# Nanobody substitutions against an Actinomycetota monooxygenase

The target was a monooxygenase from Actinomycetota: MKLLQVNYGRALAKDDDEQAARLMQSAIKIAGVRGLLWKIWIYDDEERMAGGIYLFDSEENARNWGDEVLEKSLKLHPGISDITKRYSDIDGDLTRITRGPVAAAPE

Starting nanobody, numbered sequentially along the chain: EVQLVESGGGLVQPGGSLTLSCAASGFTFSRALMAWYRQAPGKKRELVAYILADGTPGYMKSVKGRFTISRDNAKNSVYLQMNSLRAEDTAVYYCAAVIRGVPEIYWGQGTLVTVSS

All structures and binding effects below were predicted by a model, and experiments might show something different.

## R31L, R100S

The binder was altered by R31L and R100S, and its predicted grip loosened greatly. In the parent, here the starting design, R31 in CDR1 lay against target E107, and R100 in CDR3 grazed target A31, L36, L37 and A105. The mutant could not be placed reliably, so neither substitution could be singled out.

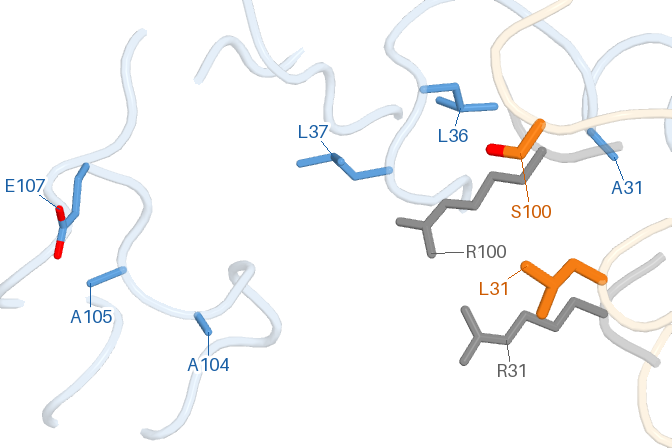
R100S and R31L near target A31, L36, L37 and E107, with old side chains gray, new ones orange and target residues blue. These views use one predicted model apiece and draw its polar contacts as dashes; the text counts only contacts that most of the models share.

## Y50W

In the Y50W mutant, predicted recognition of the target was about equal to the parent's. Both aromatic side chains at this CDR2 position covered M24 and I28 on a target helix, suggesting that either ring suited that hydrophobic patch. The parent was kept.

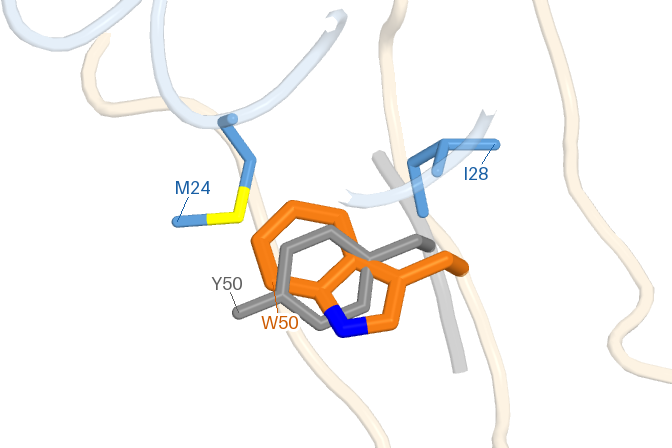
Y50W beside target M24 and I28.

## R31A, L33V, V102H

With R31A, L33V and V102H, the parent remained by far the better predicted binder. Its R31 had touched target E107, L33 in CDR1 had met target I28, and V102 in CDR3 had formed a main-chain hydrogen bond with target G32. The mutant had no dependable binding mode to show which change mattered.

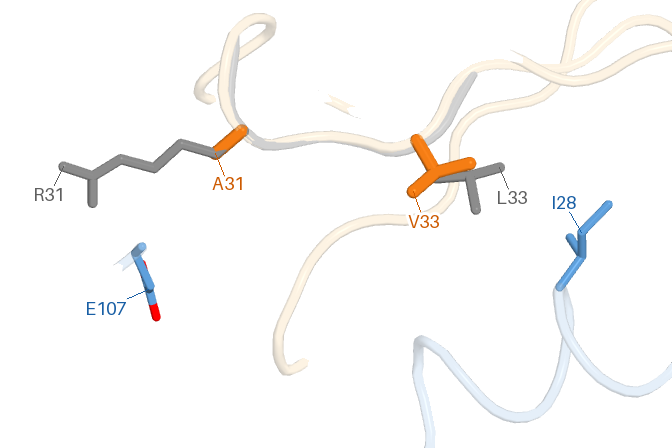
L33V and R31A laid onto the parent's pose, with target I28 and E107.

## I105L

The modelled grip of the I105L mutant loosened. Binder I105, in CDR3, had only brushed target K29, and the mutant's placement was uncertain. So faint a contact did not explain the cost of this conservative substitution.

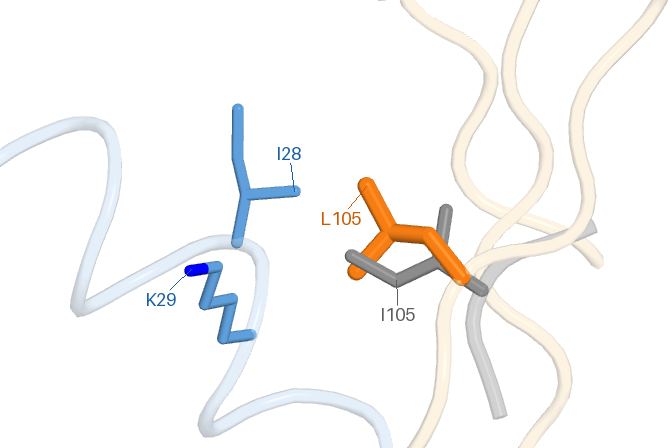
I105L near target I28 and K29.

## R31F, R100Y, V102T

Substituting R31F, R100Y and V102T greatly weakened the binder's predicted hold. Aromatic rings replaced the arginines near target E107 and A31, and threonine added a hydroxyl at the position whose backbone had bonded to target G32. No reliable complex emerged, leaving the cause unresolved.

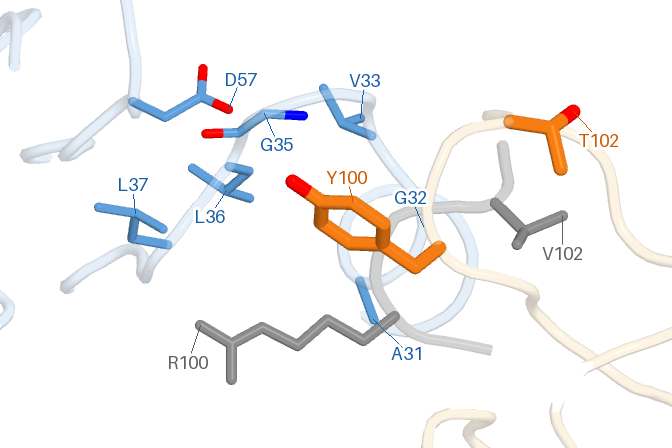
R100Y and V102T with target A31, G32, V33, G35 and L36.

## R31N, V98W, I105P

In the mutant carrying R31N, V98W and I105P, computed recognition was far poorer than in the parent. Binder V98, in CDR3, had rested on target A31, with binder R31 at target E107 and binder I105 near target K29. Tryptophan may have been too bulky, or proline may have distorted the loop, but the mutant's pose was too uncertain to tell.

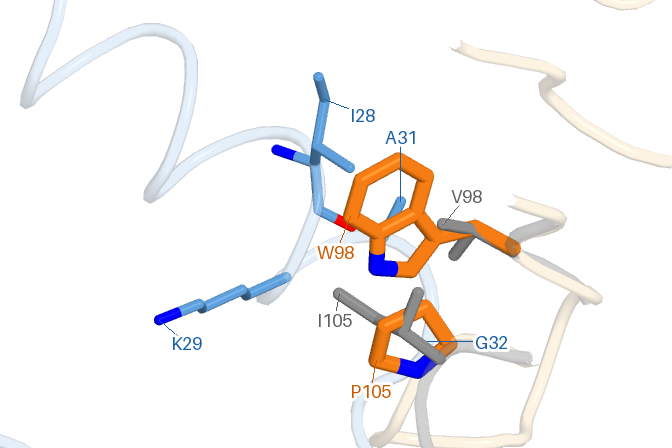
V98W and I105P laid onto the parent's pose, with target I28, K29, A31 and G32.

## R31K, I99L, R100S

After R31K, I99L and R100S, the parent was still expected to bind far better. The first two substitutions were conservative, near target E107 and G32 respectively, while serine removed the long side chain that had skimmed target L36 and L37. Without a trustworthy pose, the contacts offered no explanation.

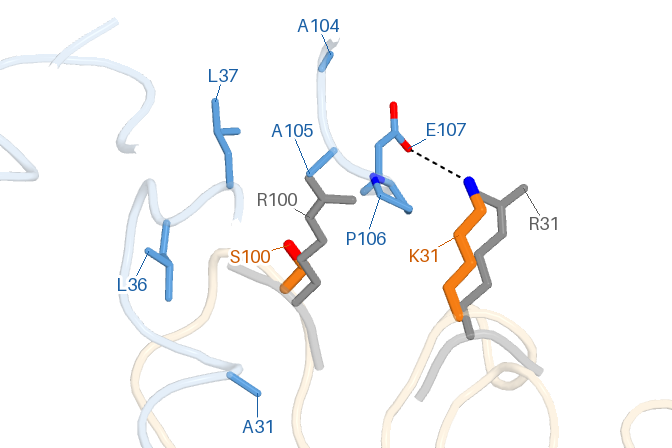
R100S and R31K with target A31, L36, L37 and E107.

## R31N, R100H, P103Y

The predicted grip of the R31N, R100H, P103Y mutant neither tightened nor loosened appreciably. In CDR3, P103 had only grazed target G32 and R34, whereas Y103 lay against target K29, I30, V33, W65 and V69. The pose shifted: binder V98 moved from target A31 to I28, and binder G101 gained a main-chain hydrogen bond with target G32. Binder N31 lost target E107 and binder H100 only brushed target G32, so gains and losses may have cancelled. The parent was kept.

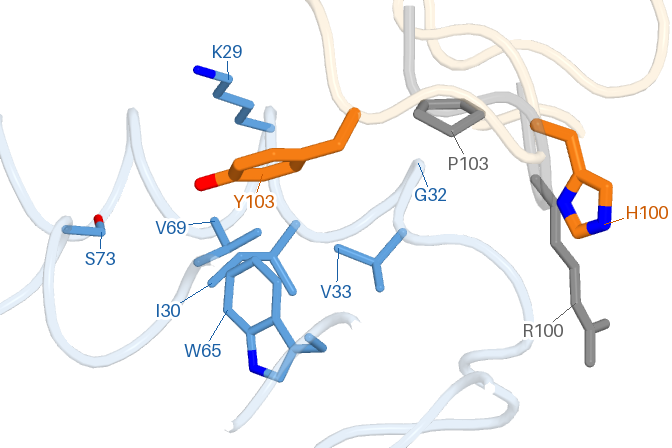
P103Y and R100H with target K29, I30, G32, V33, W65 and V69.

## I99Q

The binder was altered by I99Q, which tightened its predicted grip. This CDR3 residue went from light contact with target G32 to light contact with target A31 and G32, too small a change to explain the gain. The mutant became the parent.

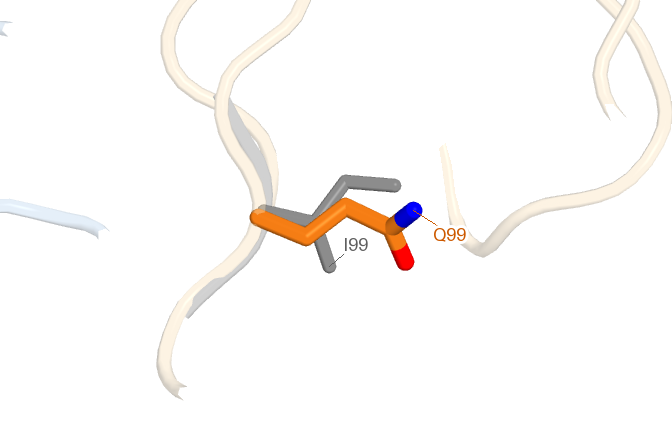
I99Q, with no target residue close enough to be drawn.

## Y50R, I105D

In the Y50R, I105D mutant, modelled recognition was far poorer than in the parent. Binder Y50 had covered target M24 and I28, and binder I105 had skimmed target Q25 and K29. Putting a charge against the hydrophobic patch was plausibly costly, although the mutant could not be positioned reliably and the aspartate may also have contributed.

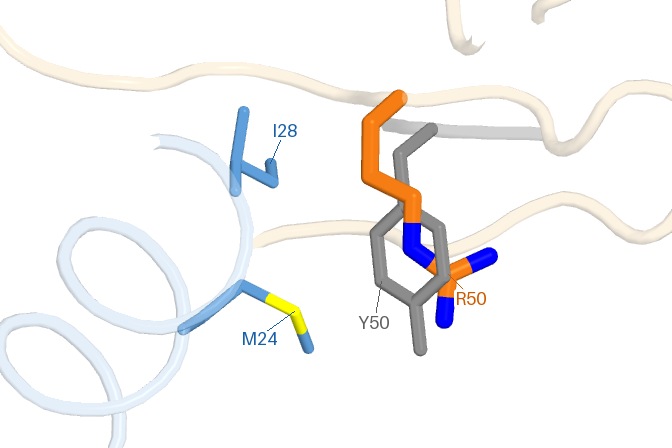
Y50R beside target M24 and I28.

## R31K, Y50W, P103G

With R31K, Y50W and P103G, the parent was outperformed in predicted binding. Binder K31 kept the salt bridge to target E107 that arginine made in this parent, and W50 still covered target M24 and I28. Binder G103 formed a main-chain hydrogen bond with target G32, which proline had only grazed. In the framework, L47 gained contact with target Q25, while Y37 lost its packing and hydrogen bond there.

Glycine has flexibility and a backbone NH that proline lacks, and Y50W alone had been neutral earlier. P103G was therefore a plausible contributor, though it was never isolated. All three substitutions passed into the new parent.

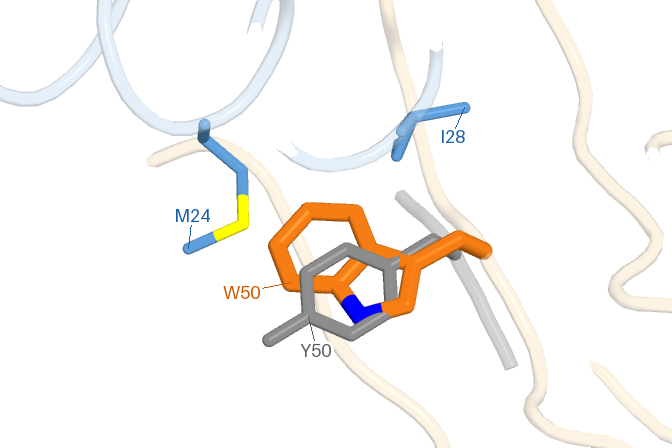
Y50W with target M24 and I28.

## L33F, R100N, G101W

The computed grip of the L33F, R100N, G101W mutant loosened sharply. In the parent, L33 met target I28, R100 made a salt bridge with target E107 and a hydrogen bond to the backbone of target A105, and G101 in CDR3 lay lightly along target A31 to G35. The larger rings may have crowded the interface, but no dependable pose was available to confirm this.

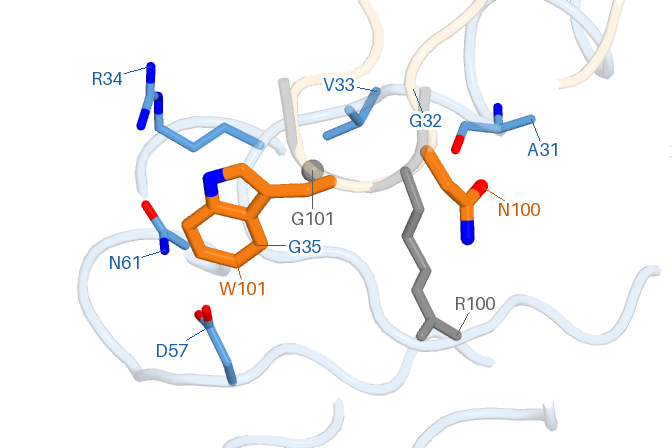
R100N and G101W laid onto the parent's pose, with target A31 to G35, D57 and N61.

## K31A, G103P

Against the K31A, G103P mutant, the parent remained the better predicted binder. Alanine lost the salt bridge to target E107, and proline lost the main-chain hydrogen bond with target G32. Binder R100 also let go of target A105 and E107. This fitted a role for the G103 backbone without separating it from the lost charge pairs.

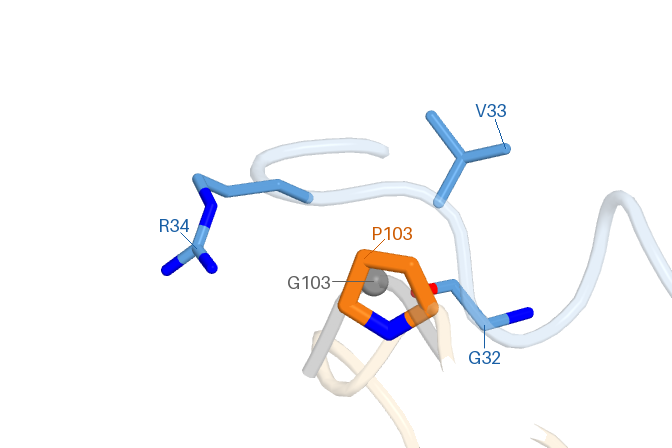
G103P beside target G32, V33 and R34.

## Q99H, G101R

Introducing Q99H and G101R greatly loosened the binder's predicted hold. H99 lost glutamine's light contact with target A31 and G32. Binder R101 reached target E107 and hydrogen-bonded to its backbone, while binder R100 lost both that residue and target A105. The new arginine may have displaced its neighbour, and an added main-chain bond from binder E104 to target G32 apparently did not compensate.

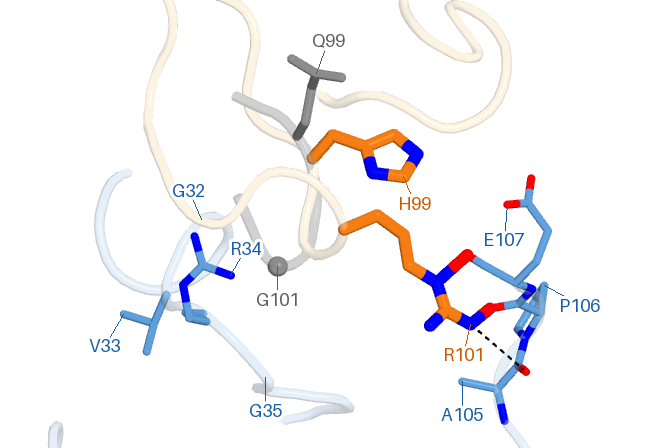
G101R and Q99H with target G32 to G35 and A105 to E107.

## K31D, G101D

In the K31D, G101D mutant, expected recognition roughly matched the parent's. Binder D101 hydrogen-bonded through its backbone to target R34 and also bonded to the backbone of target G35, but sat near the like charge of target D57. Binder D31 made no lasting contact, and binder R100 lost its bond to target A105 and its salt bridge with target E107. The new bonds may have offset these costs. The parent was kept.

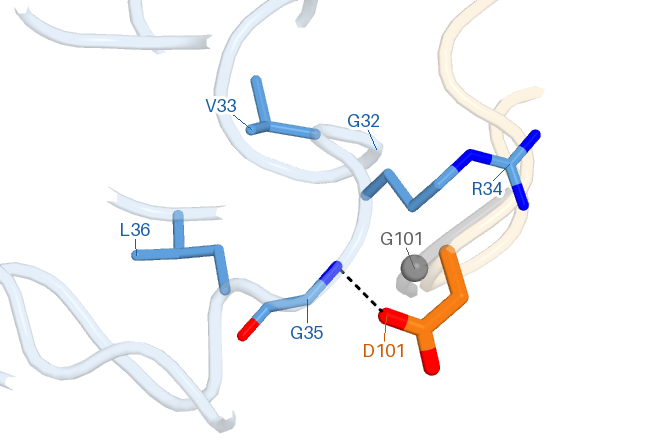
G101D beside target G32 to L36.

## R100Y, I105Y

With R100Y and I105Y, the mutant surpassed the parent in predicted binding. Y100 gave up arginine's links to target A105 and E107 and settled against target A31. Y105 kept isoleucine's contact with target K29, added target G32, and hydrogen-bonded to the backbone of target K29 and V33. Binder G101 also gained main-chain bonds with target A31 and G35.

The tyrosines may have seated CDR3 more closely around the end of the target helix, where exposed backbone groups can accept hydrogen bonds. Neither was tested alone, and both passed into the new parent.

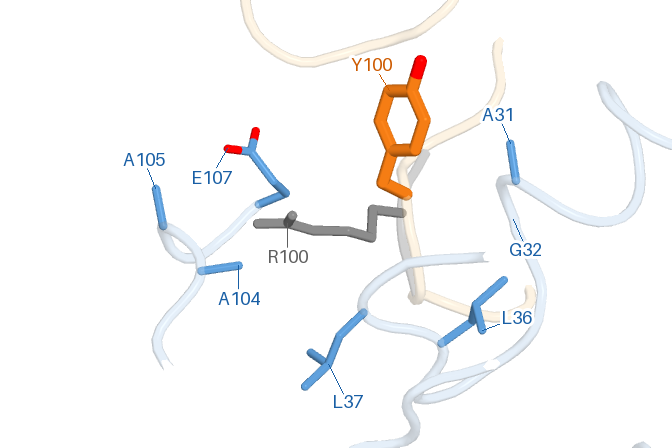
R100Y with target A31, G32, L36, L37, A105 and E107.

## V98I, Y100M

The modelled grip of the V98I, Y100M mutant loosened. Both binder positions still touched target A31, and I98 additionally reached target I28, so the contacts did not explain the decline. A flexible methionine may have fitted less well than the ring, or isoleucine may have crowded the helix. The parent was kept.

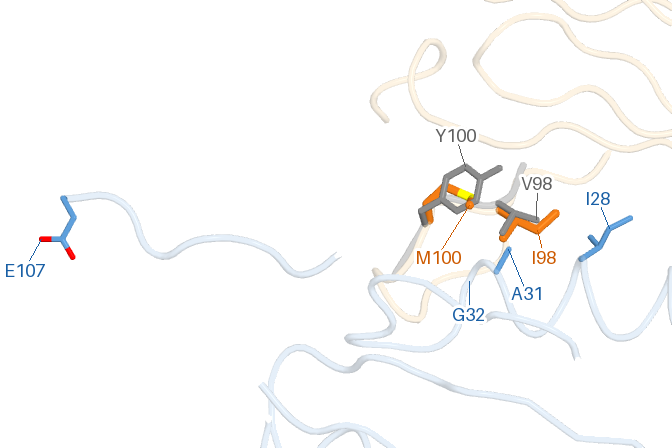
V98I and Y100M with target I28, A31, G32 and E107.

## The resulting design

The best design carried R31K, Y50W, I99Q, R100Y, P103G and I105Y, and was predicted to bind far better than the start: EVQLVESGGGLVQPGGSLTLSCAASGFTFSKALMAWYRQAPGKKRELVAWILADGTPGYMKSVKGRFTISRDNAKNSVYLQMNSLRAEDTAVYYCAAVQYGVGEYYWGQGTLVTVSS

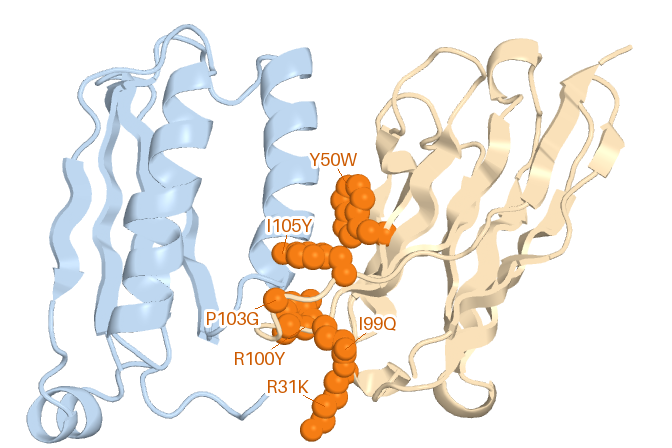
The whole final complex, with the target pale blue, the binder pale orange and side chains that differ from the start as orange spheres.

## What the predictions favored

On the target helix, the predictions favored hydrophobic cover of A21, M24 and I28, supplied by binder L33, L47, M60 and either tyrosine or tryptophan at position 50. Binder K61 added a salt bridge with target D17.

Around the helix end, target K29 to G35, they favored hydrogen bonds to the target backbone. Binder G101 and G103 made these through their main chains and Y105 through its side chain, while binder V98 and Y100 rested on target A31. Glutamine at binder position 99 gave the only gain from a single substitution, for reasons the contacts left open. Charge pairing with target E107 appeared dispensable, as it was absent from the final interface.

The predictions disfavored leucine at binder position 105. They also went against mutants with arginine at 50, bulky residues at 101, larger residues at 98, proline or aspartate at 105, or replacements of L33 or V102, although each of these came with other substitutions.